# Design review: a minibinder against a Ruegeria NUDIX hydrolase

Target, a NUDIX hydrolase from Ruegeria: MFDGRSNVLNAGLSAENLSLSGALPVYAQSAALCYRTKNGRPEILLITTRRSRRWIIPKGWLINGMTPSETAAREAWEEAGVLGTCGSEALGRFAYVKNRPGKASALCLVDVFPLHVQRLEAHFPEAGDRRRKWVSPKKASSKVASPDLAALLGGFGLRRQ

Starting minibinder, 63 residues: MDPLERKAMTFPPDDREKALKLLAKLRSRGYKPVAIYVPPDAEPKVIAVTEDPDGVLRAFAIR

The target site combines a loop from Leu18 to Leu24, a largely hydrophobic strand surface including Val26, Ala95, Val97, Leu107 and Leu109, and a patch from Ala145 to Asp148. The starting binder meets it with three strands, a loop and side chains from two helices.

Structures and outcomes alike are computed rather than measured, with each swap's effect inferred from how a structure prediction model rates the interface. Each trial starts from, and is compared with, the best design so far, called the incumbent.

## 1. Tyr31→His

Tyr31→His leaves predicted affinity about the same, so the starting design remains the incumbent. Neither side chain makes a steady target contact from this binder loop. The pose shifts and brings binder Leu57 against target Val26, without evident benefit.

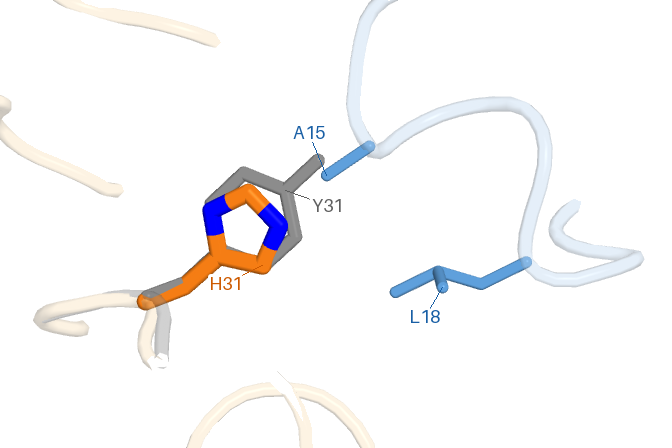
Tyr31→His near target Ala15 and Leu18, with the old binder overlaid on the new pose, the old side chain gray, the new one orange and target residues blue. In every panel, a dashed line is a polar contact in that particular model; the description keeps to bonds found in a majority of the models.

## 2. Ala61→Met

Ala61→Met is expected neither to help nor to hurt, and is not kept. In the binder's terminal loop, alanine grazes target Ser19 and Leu20, whereas methionine rests against Ser21. Binder Lys25 also reaches target Leu18. A small polar serine probably offers methionine little hydrophobic surface to bury.

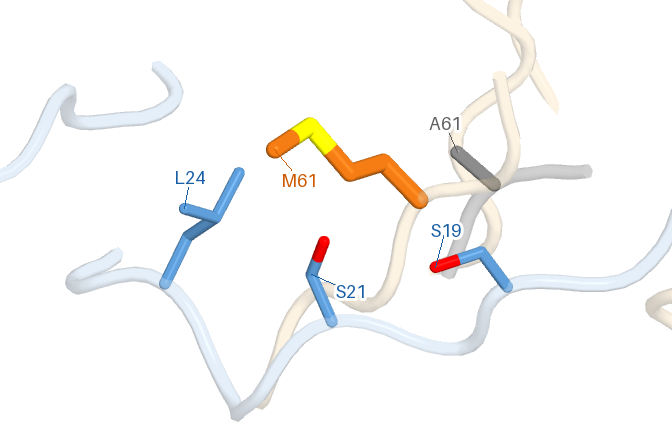
Ala61→Met with target Ser19, Ser21 and Leu24.

## 3. Tyr37→Phe

Predicted affinity decreases with Tyr37→Phe, so tyrosine stays. From the binder's first strand, it lies against target Phe94, Ala95, Leu109 and Asp148. In a shifted pose, phenylalanine trades Asp148 for Arg93, and binder Leu57 meets target Val26. The hydroxyl may suit the polar edge of this hydrophobic patch, although no specific hydrogen bond is established.

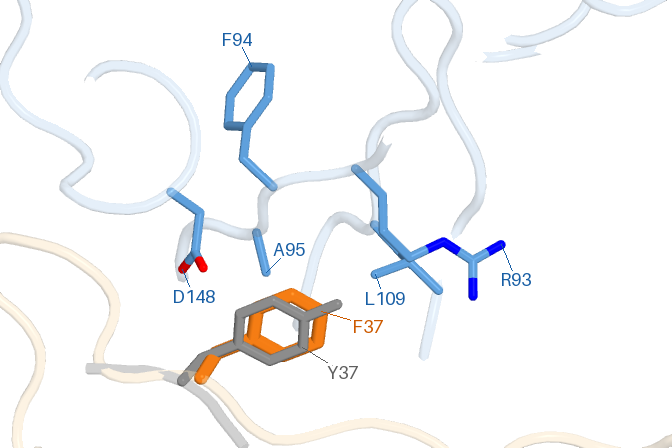
Tyr37→Phe with target Arg93, Phe94, Ala95, Leu109 and Asp148.

## 4. Ala59→Asp

Ala59→Asp is predicted to destabilize the complex severely and is rejected. Alanine, on the binder's third strand, forms a backbone hydrogen bond with target Leu24 and contacts Leu107. The aspartate variant cannot be placed reliably on the target. A likely cause is the cost of stripping water from a carboxylate among hydrophobic residues.

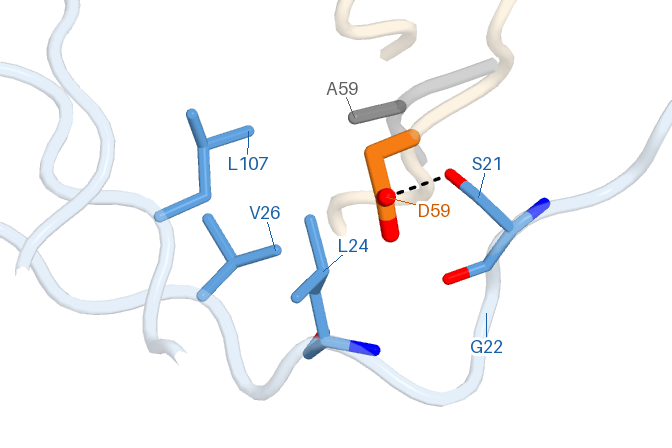
Ala59→Asp with target Ser21, Gly22, Leu24, Val26 and Leu107.

## 5. Val49→Met

The predicted effect of Val49→Met is strongly negative, and valine is retained. On the binder's second strand, valine only brushes target Leu107 and Leu109, yet methionine leaves the binding mode uncertain. Light contact need not mean spare room: the longer chain may crowd the interface, or the strand may favor a β-branched residue.

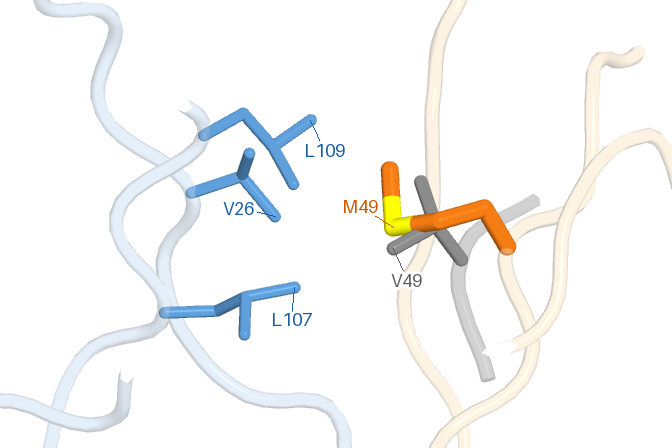
Val49→Met with target Val26, Leu107 and Leu109.

## 6. Ala42→Arg

Ala42→Arg is expected to reduce affinity and is dropped. Alanine in this binder loop sits against target Val97, while arginine finds no lasting partner. The pose shifts, and binder Pro39 loses target Tyr96 and Val97. New contacts with target Leu18, Arg93 and Pro147 do not compensate, suggesting that the loop fits better with a small residue here.

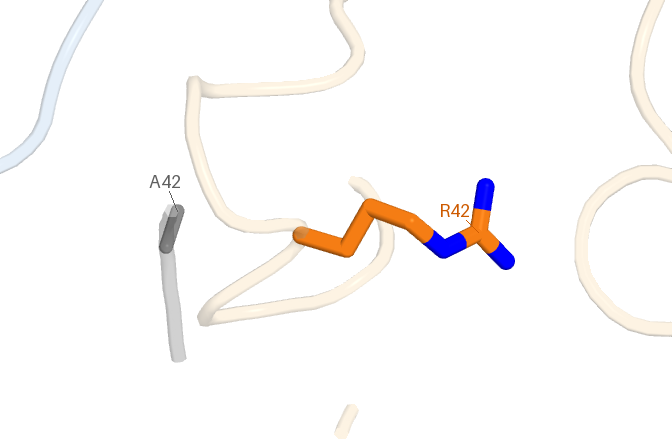
Ala42→Arg, with the old binder overlaid on the new pose and no target residue near enough to draw.

## 7. Ala59→Trp

Predicted affinity holds roughly steady with Ala59→Trp, so alanine stays. The backbone pairing moves from target Leu24 to Ala23. Tryptophan hydrogen-bonds to the backbone of target Pro25 and contacts Ala23, Val26, Val97, Ser105, Ala106 and Leu107.

The shifted binder gains contacts with target Arg93, Pro147 and Asp148, but its Pro39 and Ala42 leave the target's Tyr96–Val97 patch. Gains and losses plausibly cancel. Tolerance of so large a residue suggests that aspartate's problem is charge rather than size.

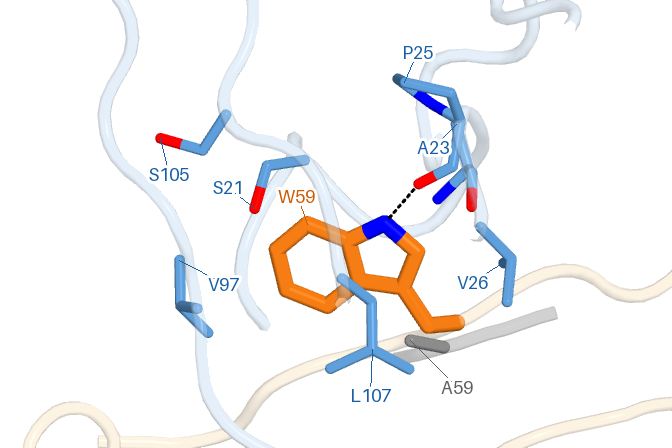
Ala59→Trp with target residues including Ala23, Pro25, Val26, Val97 and Leu107.

## 8. Lys25→Leu

Lys25→Leu is expected to enhance affinity, and this variant becomes the incumbent. Lysine on the binder's second helix hardly reaches target Leu18, while leucine settles against it as the pose adjusts. A branched hydrocarbon probably covers this nonpolar part of the target loop better than a flexible, charged chain.

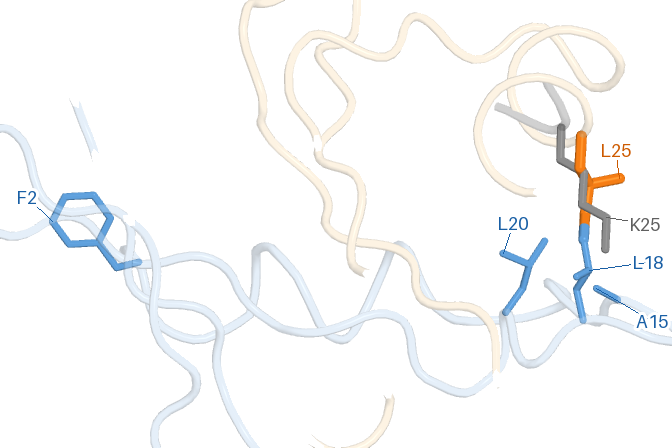
Lys25→Leu with target Phe2, Ala15, Leu18 and Leu20.

## 9. Ile62→Pro

Ile62→Pro has little predicted effect and is not carried forward. Either residue contacts target Leu18 from the binder's terminal loop. A shift in pose brings binder Leu25, Leu26 and Arg29 onto target Leu20; the contacts do not explain why this yields no gain.

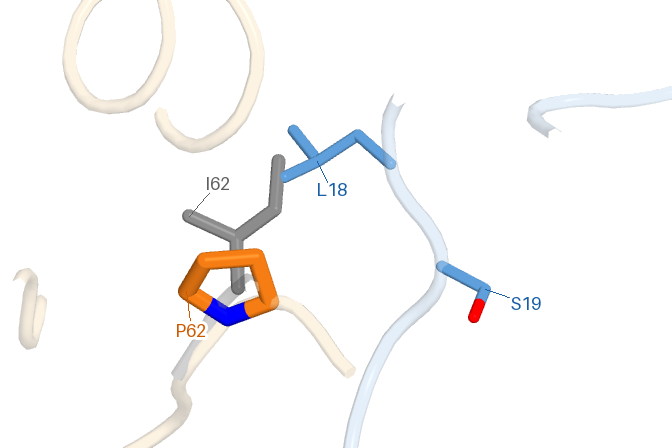
Ile62→Pro with target Leu18 and Ser19, the old binder overlaid on the new pose.

## 10. Phe60→His

With Phe60→His, the complex is predicted to be about as stable, and the incumbent stands. Phenylalanine on the binder's third strand skims target Leu13 and Leu20, and histidine skims only Leu20. Binder Leu25 and Leu26 gain contact with target Leu20, while binder Ala61 pairs its backbone with target Ser21. These additions may offset the less hydrophobic ring.

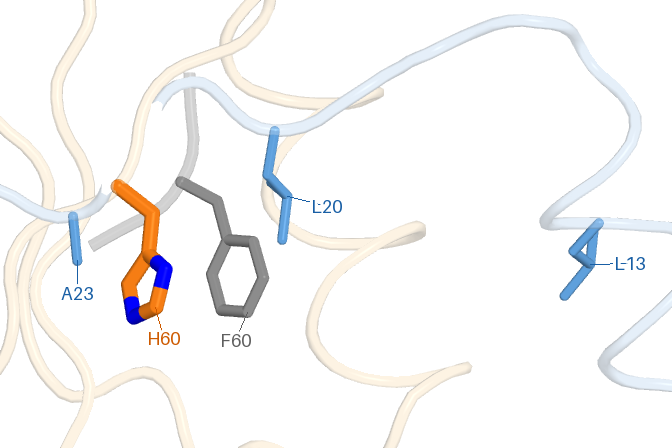
Phe60→His with target Leu13, Leu20 and Ala23.

## 11. Val38→Tyr

Predicted affinity increases with Val38→Tyr, which joins Leu25 in the incumbent. Local contacts do not explain this, since both residues only graze target Pro147 from a binder loop. The shifted pose places binder Leu25, Leu26 and Arg29 against target Leu20. The benefit may be indirect, but the same contacts appear in trial 9 without a gain.

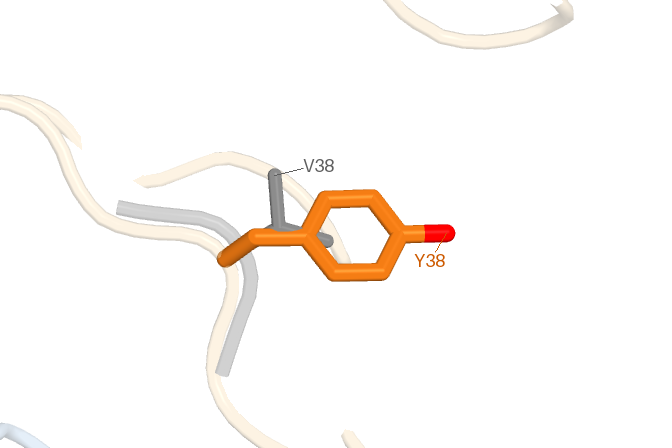
Val38→Tyr, with no target residue close enough to draw.

## 12. Ile47→Tyr

Ile47→Tyr is predicted to stabilize the complex and is carried forward with Leu25 and Tyr38. Isoleucine on the binder's second strand contacts target Leu24 and Leu107. Tyrosine keeps both and extends to Val97, while binder Leu57 gains target Val26. The broad ring appears to cover more of the hydrophobic surface where the target's loop meets its strands.

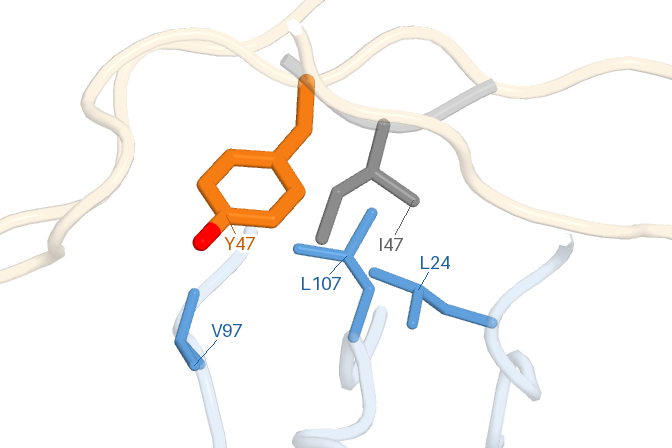
Ile47→Tyr with target Leu24, Val97 and Leu107.

## 13. Ala24→Leu

Ala24→Leu is expected to reduce affinity sharply and is discarded. Neither residue, on the binder's second helix, holds a steady target contact. The pose shifts and binder Tyr37 picks up target Arg93, which does not account for the loss. An indirect effect on how the helix sits is possible.

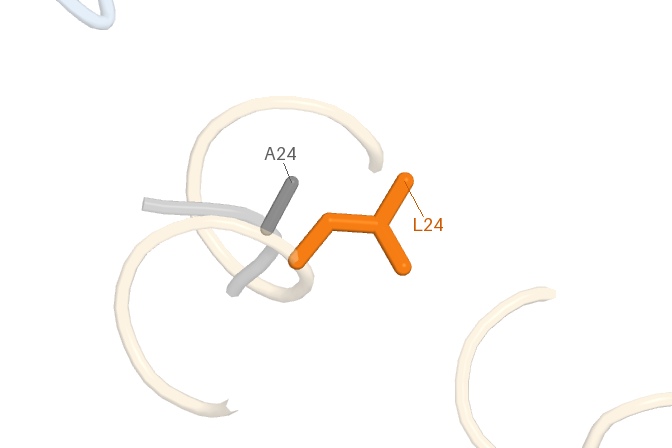
Ala24→Leu, with the old binder overlaid on the new pose and no target residue within drawing range.

## 14. Arg58→Tyr

The predicted effect of Arg58→Tyr is neutral, so arginine remains. Both residues lie against target Ala23 from the binder's third strand. So small a partner probably offers a ring little beyond what arginine already covers.

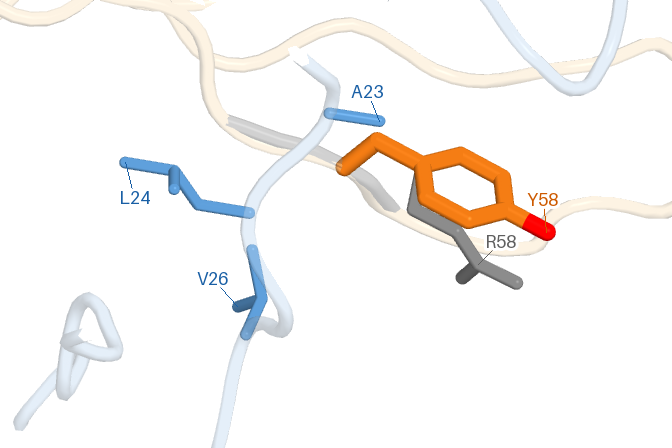
Arg58→Tyr with target Ala23, Leu24 and Val26, the old binder overlaid on the new pose.

## 15. Arg29→Lys

Arg29→Lys makes little difference to predicted affinity and is not adopted. From the binder's second helix, each leans on target Leu20. The contact likely relies on the aliphatic stem that both possess, more than on a particular charged tip.

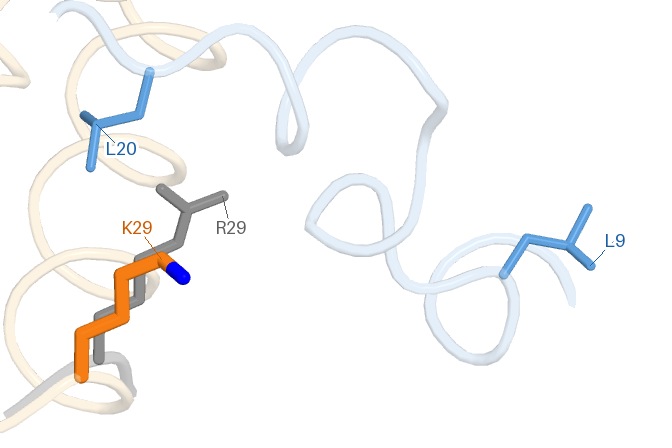
Arg29→Lys with target Leu9 and Leu20.

## 16. Ala24→Lys

No appreciable change in affinity is expected from Ala24→Lys, and alanine stays. Like alanine, lysine makes no persistent target contact. Since this long residue is tolerated, leucine's penalty here may reflect branching or hydrophobicity rather than size alone.

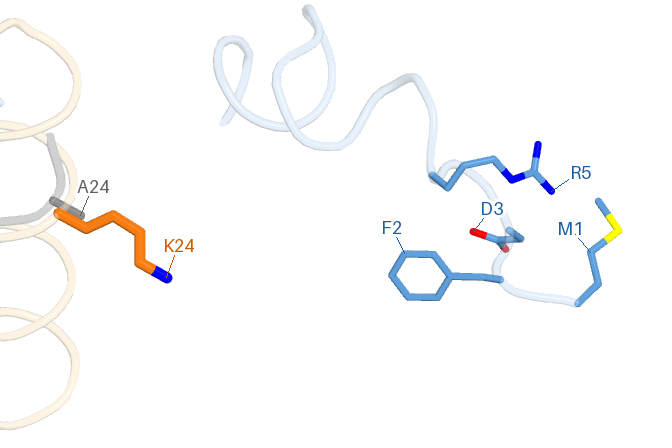
Ala24→Lys with target Met1, Phe2, Asp3 and Arg5.

## 17. Leu22→Ala

Predicted affinity is essentially unchanged by Leu22→Ala, and the incumbent is retained. Leucine on the binder's second helix has only glancing contact with target Leu20, as alanine does with Leu18 and Leu20. Binder Arg29 and Phe60 lose target Leu20, and binder Ile62 loses target Leu18, suggesting some slack in the packing around this loop.

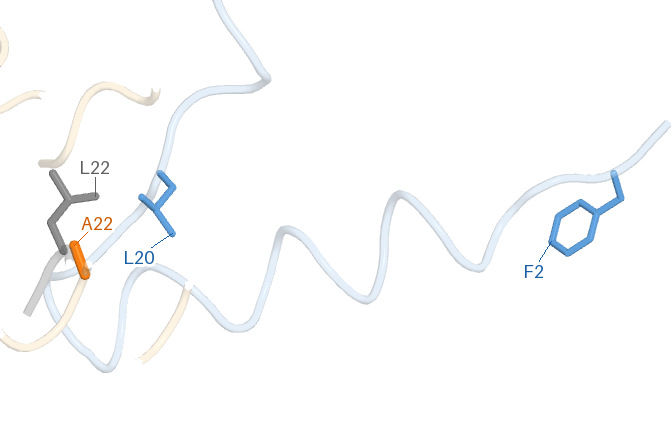
Leu22→Ala with target Phe2 and Leu20.

## The best design

The top-ranked variant carries Lys25→Leu + Val38→Tyr + Ile47→Tyr. Its predicted affinity is far higher than that of the start, and its interface is modelled with confidence.

Final sequence: MDPLERKAMTFPPDDREKALKLLALLRSRGYKPVAIYYPPDAEPKVYAVTEDPDGVLRAFAIR

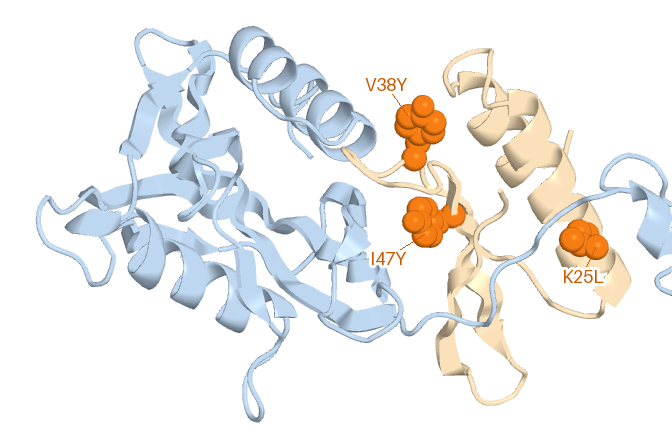
The whole final complex, with the target pale blue, the binder pale orange and side chains that differ from the start as orange spheres.

## What this target wants from a binder

The predictions favor hydrophobic coverage of the target's strands. Binder Tyr47 spans target Leu24, Val97 and Leu107, while compact Val49 meets target Leu109. Binder position 37, against target Ala95 and Leu109, prefers tyrosine to phenylalanine. In the following binder loop, Pro39 and a small residue at 42 cover target Val97, and tyrosine is favored at 38 for reasons that remain unclear.

Along the target loop, the predictions favor leucine over lysine at binder position 25, which joins Leu26 and Arg29 against target Leu20. Binder Ala59, Ala61 and Arg63 pair their backbones with target Leu24, Ser21 and Ser19, respectively. Modelled salt bridges link binder Lys7 to target Asp148 and binder Asp41 to target Arg54, though neither is tested by a swap.

The swaps predicted to hurt, and so to avoid, are aspartate at binder position 59, methionine at 49, leucine at 24 and, less severely, arginine at 42 and phenylalanine at 37. Extra contacts alone are a poor guide: tryptophan at 59 touches more of the target, but contacts elsewhere are lost and predicted affinity does not rise.